The target is a PAS domain-containing protein from Thalassobaculum, possibly just one domain of it.

Target sequence: MALTDPVFTYPDLDTSSVEYAPDFSTAGVRSWLRAGKMRDVLDFWNDIRQFRRCPELADVDFASVPELANWMILLERPVPGGDCLFRTVGKKIIELSHLDVTGQPLMALPDPEYRRMFQANCDAVTRAAMPLASRYRRMLKGASFDFERLDLPLMLESGRIGGVLVGMHAAGAD

Starting minibinder: LEEHFKKMYKVYLKINFDSKEEKALLSDFGYDLRDAVEAGNKDLDSIAEKKLKKAKTEKEKEKIRKFFKIFKKELEEFLS

Modelled complex:
Amino acid sequence: MALTDPVFTYPDLDTSSVEYAPDFSTAGVRSWLRAGKMRDVLDFWNDIRQFRRCPELADVDFASVPELANWMILLERPVPGGDCLFRTVGKKIIELSHLDVTGQPLMALPDPEYRRMFQANCDAVTRAAMPLASRYRRMLKGASFDFERLDLPLMLESGRIGGVLVGMHAAGAD
Amino acid sequence: LEEHFKKMYKVYLKINFDSKEEKALLSDFGYDLRDAVEAGNKDLDSIAEKKLKKAKTEKEKEKIRKFFKIFKKELEEFLS
């Protein structure tokens, strides 16, 4: 069955390009990351967690890091086993994708392969309560971008690992 | 037990790190120690030895040893 909007049916994720950091420790992930902005996101998260497995979602204050926040997404999975909801989407991410999914579930992402990767990353970090870093290529509006991505677990008020802080950076998009 | 970990985090904050990589390494060590204590794992020396093997410089190793010595002393006082 074909999708109704050709722009949204066009594959944007190069699935063969996806790679993951082999080490889930904060230090290991930090050394694997190449983008200074992604290291800054990791450092921000690590500074909040204070020897806990992860910080609480409520501790994440985008206003304290306004330039970095442009490259971040805050997600919440309110029900175990349910979809993640886009609570906040950084302005640079909206600009690059030409898509603002704030307030919507992950199922709202139009590219099925990118949606699957995004879901898999969120599932992995909420299950493991450990950082996850990845790299991949996307085609956005006819231009190719090499992304570096960081997915970081967050604890909900209930005590469940049900939040995700995502950092994304595309080379040359500063 | 929570008060012990808060004290140890304050010790961590006073360490002069030579790099953000060193800071991340010692932060992971603090988390690993906390996780082990909460799980009832009494072999904290094994965790410290693994972290020492990952350290790149003798200065890093000295900071790990100092932090670990303080951590063990504070934990013993808490448990006594």

All structures and outcomes here come from computational prediction, not from measurement.

The first step pairs E21Q with L25V, and with the starting design as the reference, predicted affinity falls sharply. The binder's Glu21 forms a salt bridge with the target's Arg30, while its Leu25 only grazes the target's Ala27. The variant has no reliable pose. Losing the charge is a plausible cause, but the two mutations can't be separated.

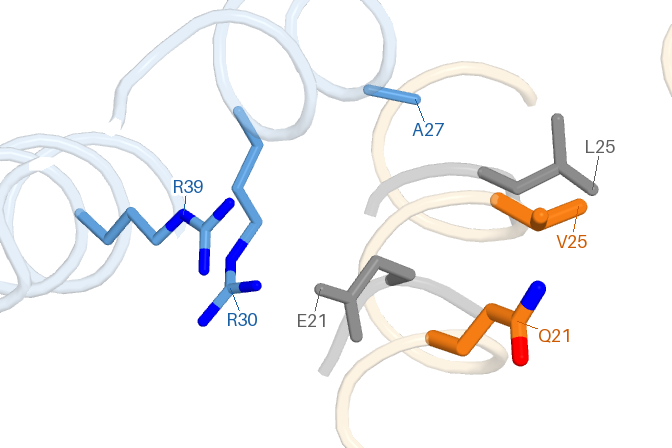
E21Q and L25V overlaid on the earlier pose near the target's Ala27, Arg30 and Arg39, with old side chains gray, new ones orange and target residues blue. These views use one predicted model apiece and draw its polar contacts as dashes; only those that persist from model to model count as bonds in the text.

Next come A24V and S27M, and the result is probably a loss in modelled binding. The binder's Ala24 rests against the target's Ala27, and its Ser27 hydrogen-bonds to the target's Asn46. The larger replacements make only glancing contacts, and the pose shifts. The binder's Phe5 and Tyr31 gain contacts, but its Lys20 and Glu21 both lose the target's Arg30. There may be little room for bulk here.

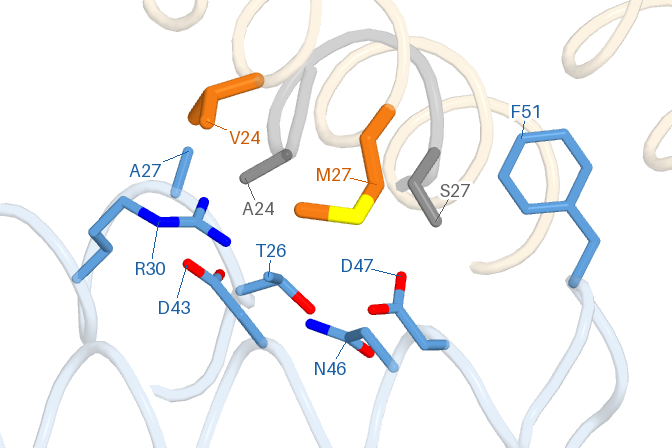
A24V and S27M with the target's Thr26, Ala27, Arg30, Asn46 and neighbors.

When K6R is introduced into helix 1 of the reference, predicted binding declines. Neither side chain touches the target consistently. Elsewhere, the binder's Arg34 loses its packing against the target's Phe51, so the effect may be indirect.

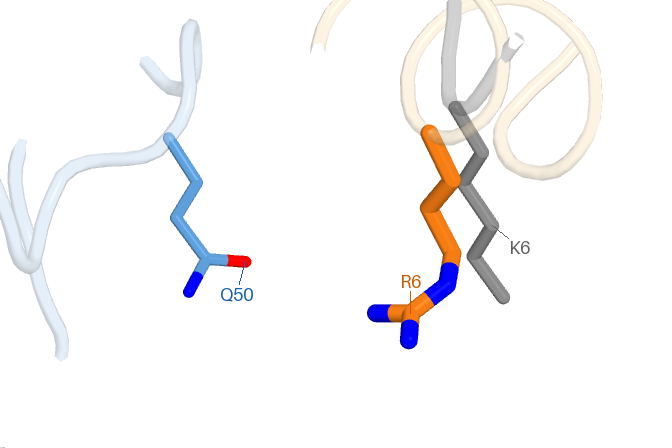
K6R near the target's Gln50.

Against the same reference, K20E lowers predicted affinity greatly. The binder's Lys20, in helix 2, lies against the target's Arg30 despite their like charges. Glutamate looks attractive on paper, yet it leaves no trustworthy pose. The target's Asp40 and Asp43 are also nearby, so the surrounding charge may matter more than the one arginine.

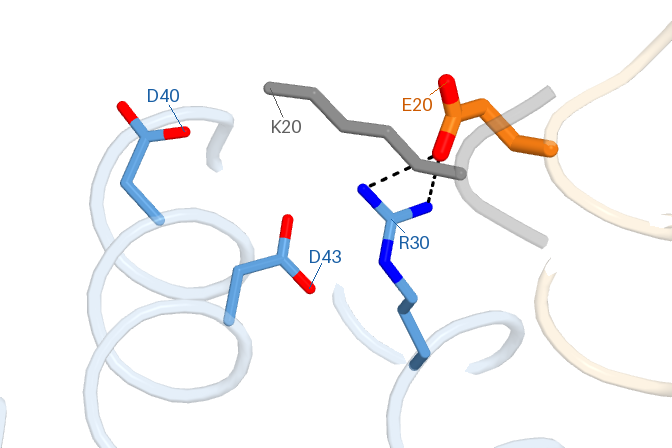
K20E with the target's Arg30, Asp40 and Asp43.

For Y9D, the computed consequence is a large loss of binding. The binder's Tyr9 packs against the target's Gln50 and Phe51 and hydrogen-bonds to the backbone of its Asp47. The variant can't be placed with confidence. Aspartate is presumably too short and too polar to do the ring's work.

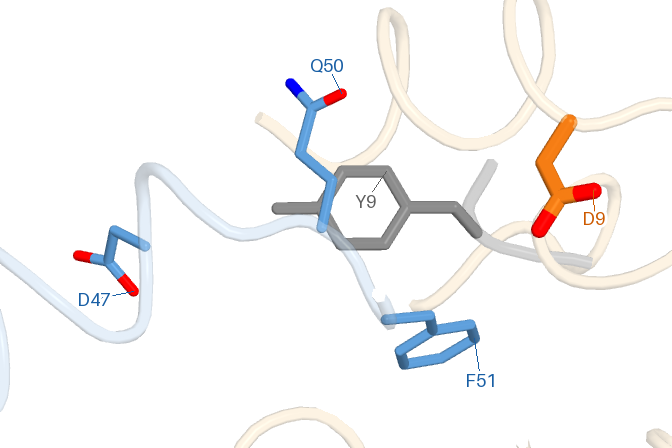
Y9D overlaid on the earlier pose, beside the target's Asp47, Gln50 and Phe51.

When G30Q goes into helix 2, predicted binding improves, and this becomes the reference. The binder's Gly30 just brushes the target's Phe51, and glutamine makes no lasting contact. It may instead steady the helix, which glycine does poorly.

Other contacts rearrange. The binder's Lys6 replaces its Tyr12 and Arg34 against the target's Phe51. Its Ala24 gains the target's Thr26, its Tyr31 hydrogen-bonds to the target's Gln50 backbone, and its Asp28 loses a salt bridge to the target's Arg49.

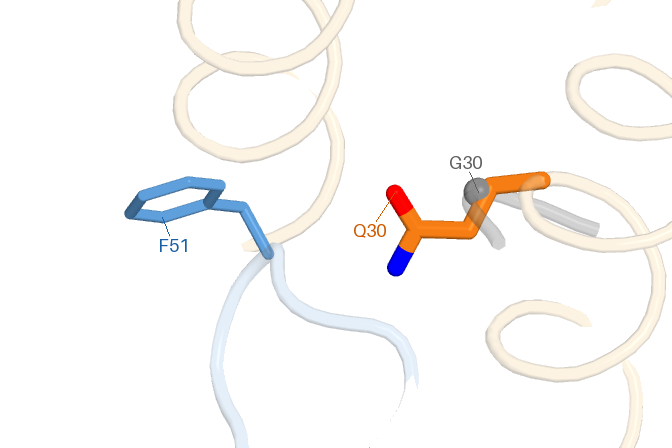
G30Q beside the target's Phe51.

Relative to this new reference, K20Y with Y31W lowers predicted affinity. Binder position 20 trades the target's Arg30 for Asp43. The binder's Tyr31 packs along the target's Arg49, Phe51 and Arg52 and hydrogen-bonds to the backbone at Gln50 and Arg52. Tryptophan packs against Arg52 and Arg53 without those bonds. The binder's Ser27 gains a hydrogen bond to the target's Arg49, evidently not enough to compensate. Either mutation could be responsible.

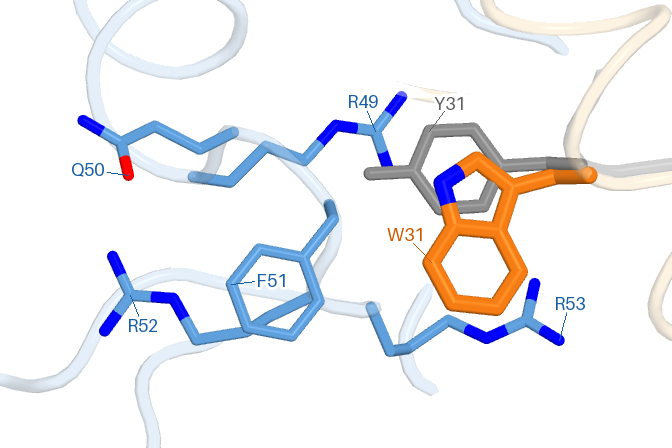
Y31W with the target's loop from Arg49 to Arg53.

Trying K20W alone gives a large loss in modelled binding. Tryptophan keeps the contact with the target's Arg30 and adds Asp43, so packing doesn't explain the result. Glutamate, tyrosine and tryptophan all remove lysine's positive charge, which may be useful beside the target's aspartates.

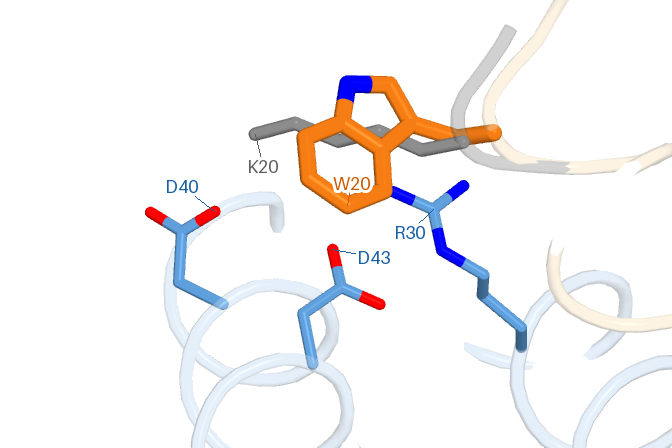
K20W with the target's Arg30, Asp40 and Asp43.

When K23R is introduced into helix 2, predicted binding declines. The binder's Lys23 forms a salt bridge with the target's Asp47, whereas arginine holds no steady contact. The charge is unchanged, which suggests that reach and shape matter too.

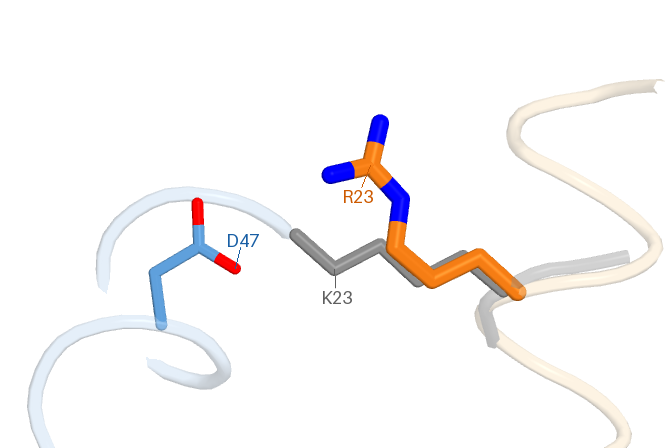
K23R near the target's Asp47.

Compared with the reference, E21D raises predicted affinity and is carried forward. Both acids form a salt bridge with the target's Arg30, so the contacts don't reveal why. Perhaps the shorter aspartate gives up less flexibility in making it.

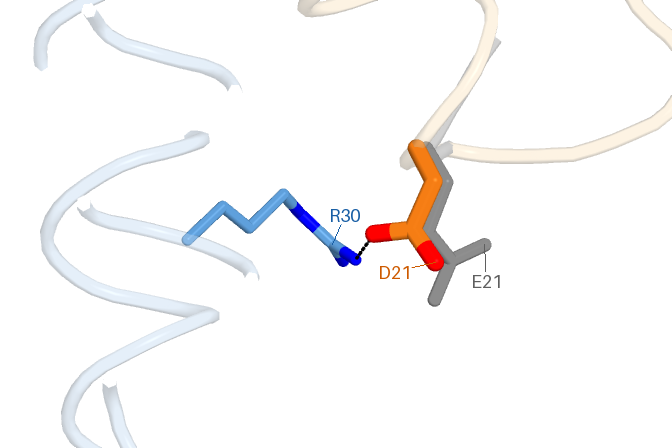
E21D beside the target's Arg30.

Combining K6R with K51L brings a steep loss in computed binding. The binder's Lys6 now packs against the target's Phe51, while its Lys51, in helix 3, has no regular contact with the target. No dependable pose emerges. K6R was already unfavorable in an earlier background, but K51L may contribute too.

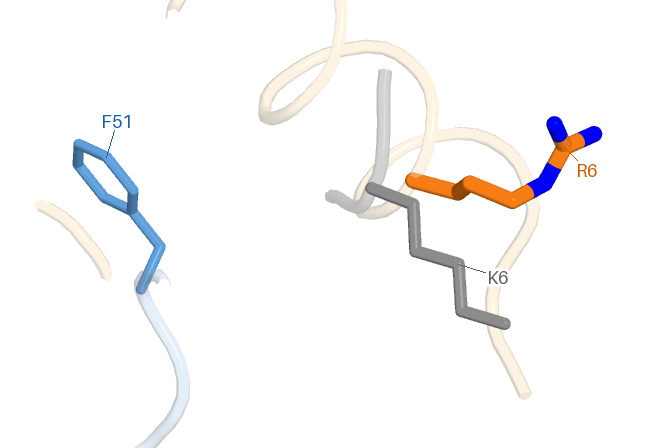
K6R near the target's Phe51.

When Y12F and R34V enter the reference together, predicted binding improves, and both are kept. The binder's Tyr12 only skims the target's Asn46, and its Arg34 hydrogen-bonds to the backbone of the target's Phe51. Neither replacement makes a steady contact, and the binder's Tyr31 loses its bond to the target's Arg52 backbone. The contacts don't account for the gain, although removing a positive charge near the target's arginines could help.

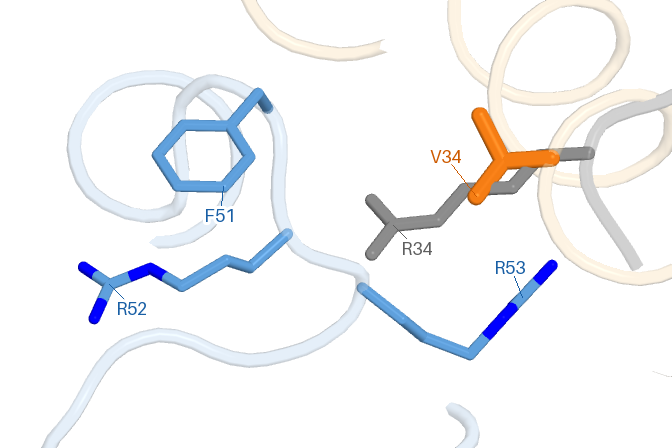
R34V near the target's Phe51, Arg52 and Arg53.

Against that reference, D21E with A24R lowers predicted affinity drastically. The binder's Asp21 pairs with the target's Arg30, and its Ala24 fits against the target's Thr26 and Ala27. The variant has no credible pose. D21E undoes an earlier gain, but glutamate previously supported a bound pose, so crowding or repulsion from the new arginine is the likelier main cause.

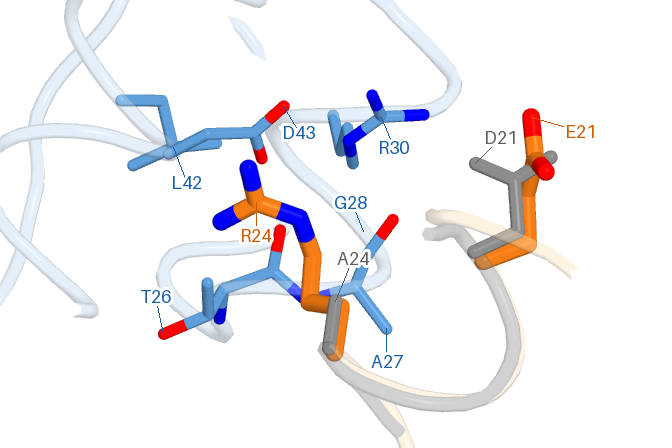
D21E and A24R overlaid on the earlier pose, near the target's Thr26, Ala27, Arg30 and Asp43.

For Q30M with Y31H, the outcome is a gain in modelled binding, making this the reference. The binder's Met30 lightly touches the target's Gln50 and Phe51, where glutamine brushed only Phe51. Its Tyr31 packed against the target's Arg49, Arg52 and Arg53. Histidine keeps the Arg49 packing and the hydrogen bond to Gln50's backbone, gives up Arg53, and adds packing on Phe51 and hydrogen bonds to Arg49 and Arg52's backbone. The binder's Phe5 also reaches the target's Phe51. A compact polar ring seems to suit this loop, though neither mutation is tested alone.

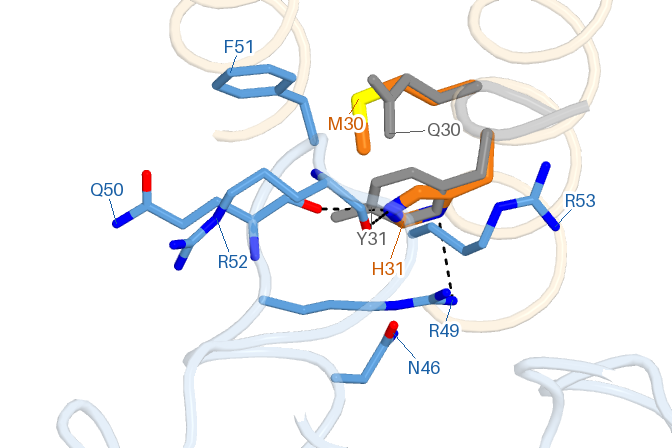
Q30M and Y31H with the target's Asn46 and its loop from Arg49 to Arg53.

When E2L and K23H are introduced, predicted binding drops severely. The binder's Glu2 packs against the target's Phe51, and its Lys23 pairs with the target's Asp47. The variant's pose is too uncertain to read. Histidine is short and mostly neutral, so it may lose the salt bridge as arginine did, but E2L could share the blame.

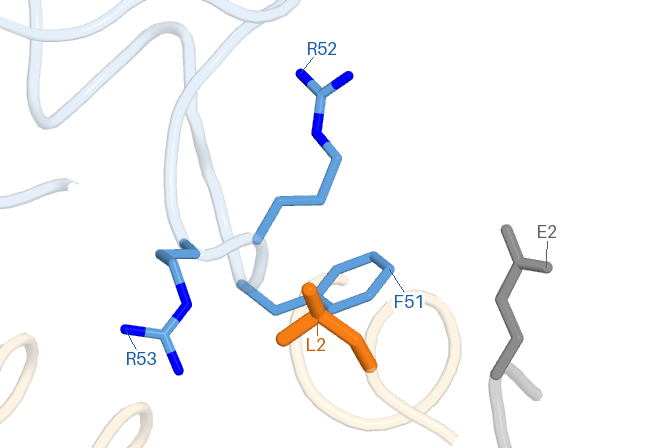
E2L overlaid on the earlier pose, near the target's Phe51, Arg52 and Arg53.

The best design overall carries Y12F, E21D, G30M, Y31H and R34V. It has a confidently modelled interface and is predicted to bind far better than the start.

Final sequence: LEEHFKKMYKVFLKINFDSKDEKALLSDFMHDLVDAVEAGNKDLDSIAEKKLKKAKTEKEKEKIRKFFKIFKKELEEFLS

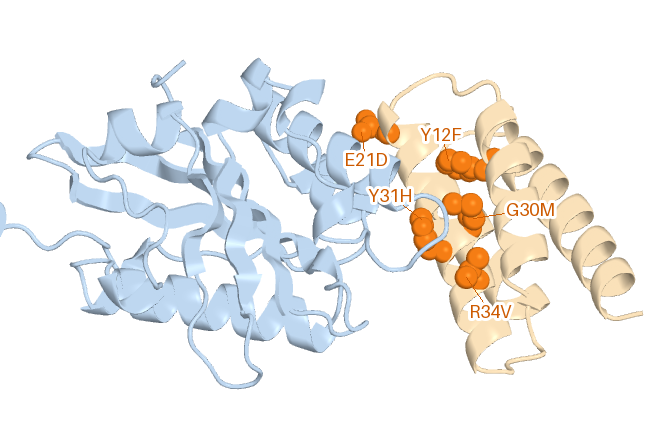
The final complex, with the target pale blue, the binder pale orange and side chains that differ from the start as orange spheres.

The predictions favor a binder that surrounds the target's Phe51, here with Glu2, Phe5, Lys6 and the aromatic Tyr9 from helix 1, plus a hydrogen-bonding His31 from helix 2. Helix 2 also supplies the charge pairs: the binder's Asp21, Lys23 and Asp35 meet the target's Arg30, Asp47 and Arg53, respectively.

Lysine is preferred at binder position 20, and a small Ala24 and Ser27 appear to suit the close approach to the target's Ala27 and Asn46. The binder's Asp28, never varied, hydrogen-bonds to the target's Thr26 and Ala27. At binder position 30, glutamine is favored over glycine, and methionine does well alongside His31.

The predictions argue against acidic or aromatic residues at binder position 20, aspartate at 9, arginine at 6 or 23 and, less certainly, bulk at 24, 27 or 31.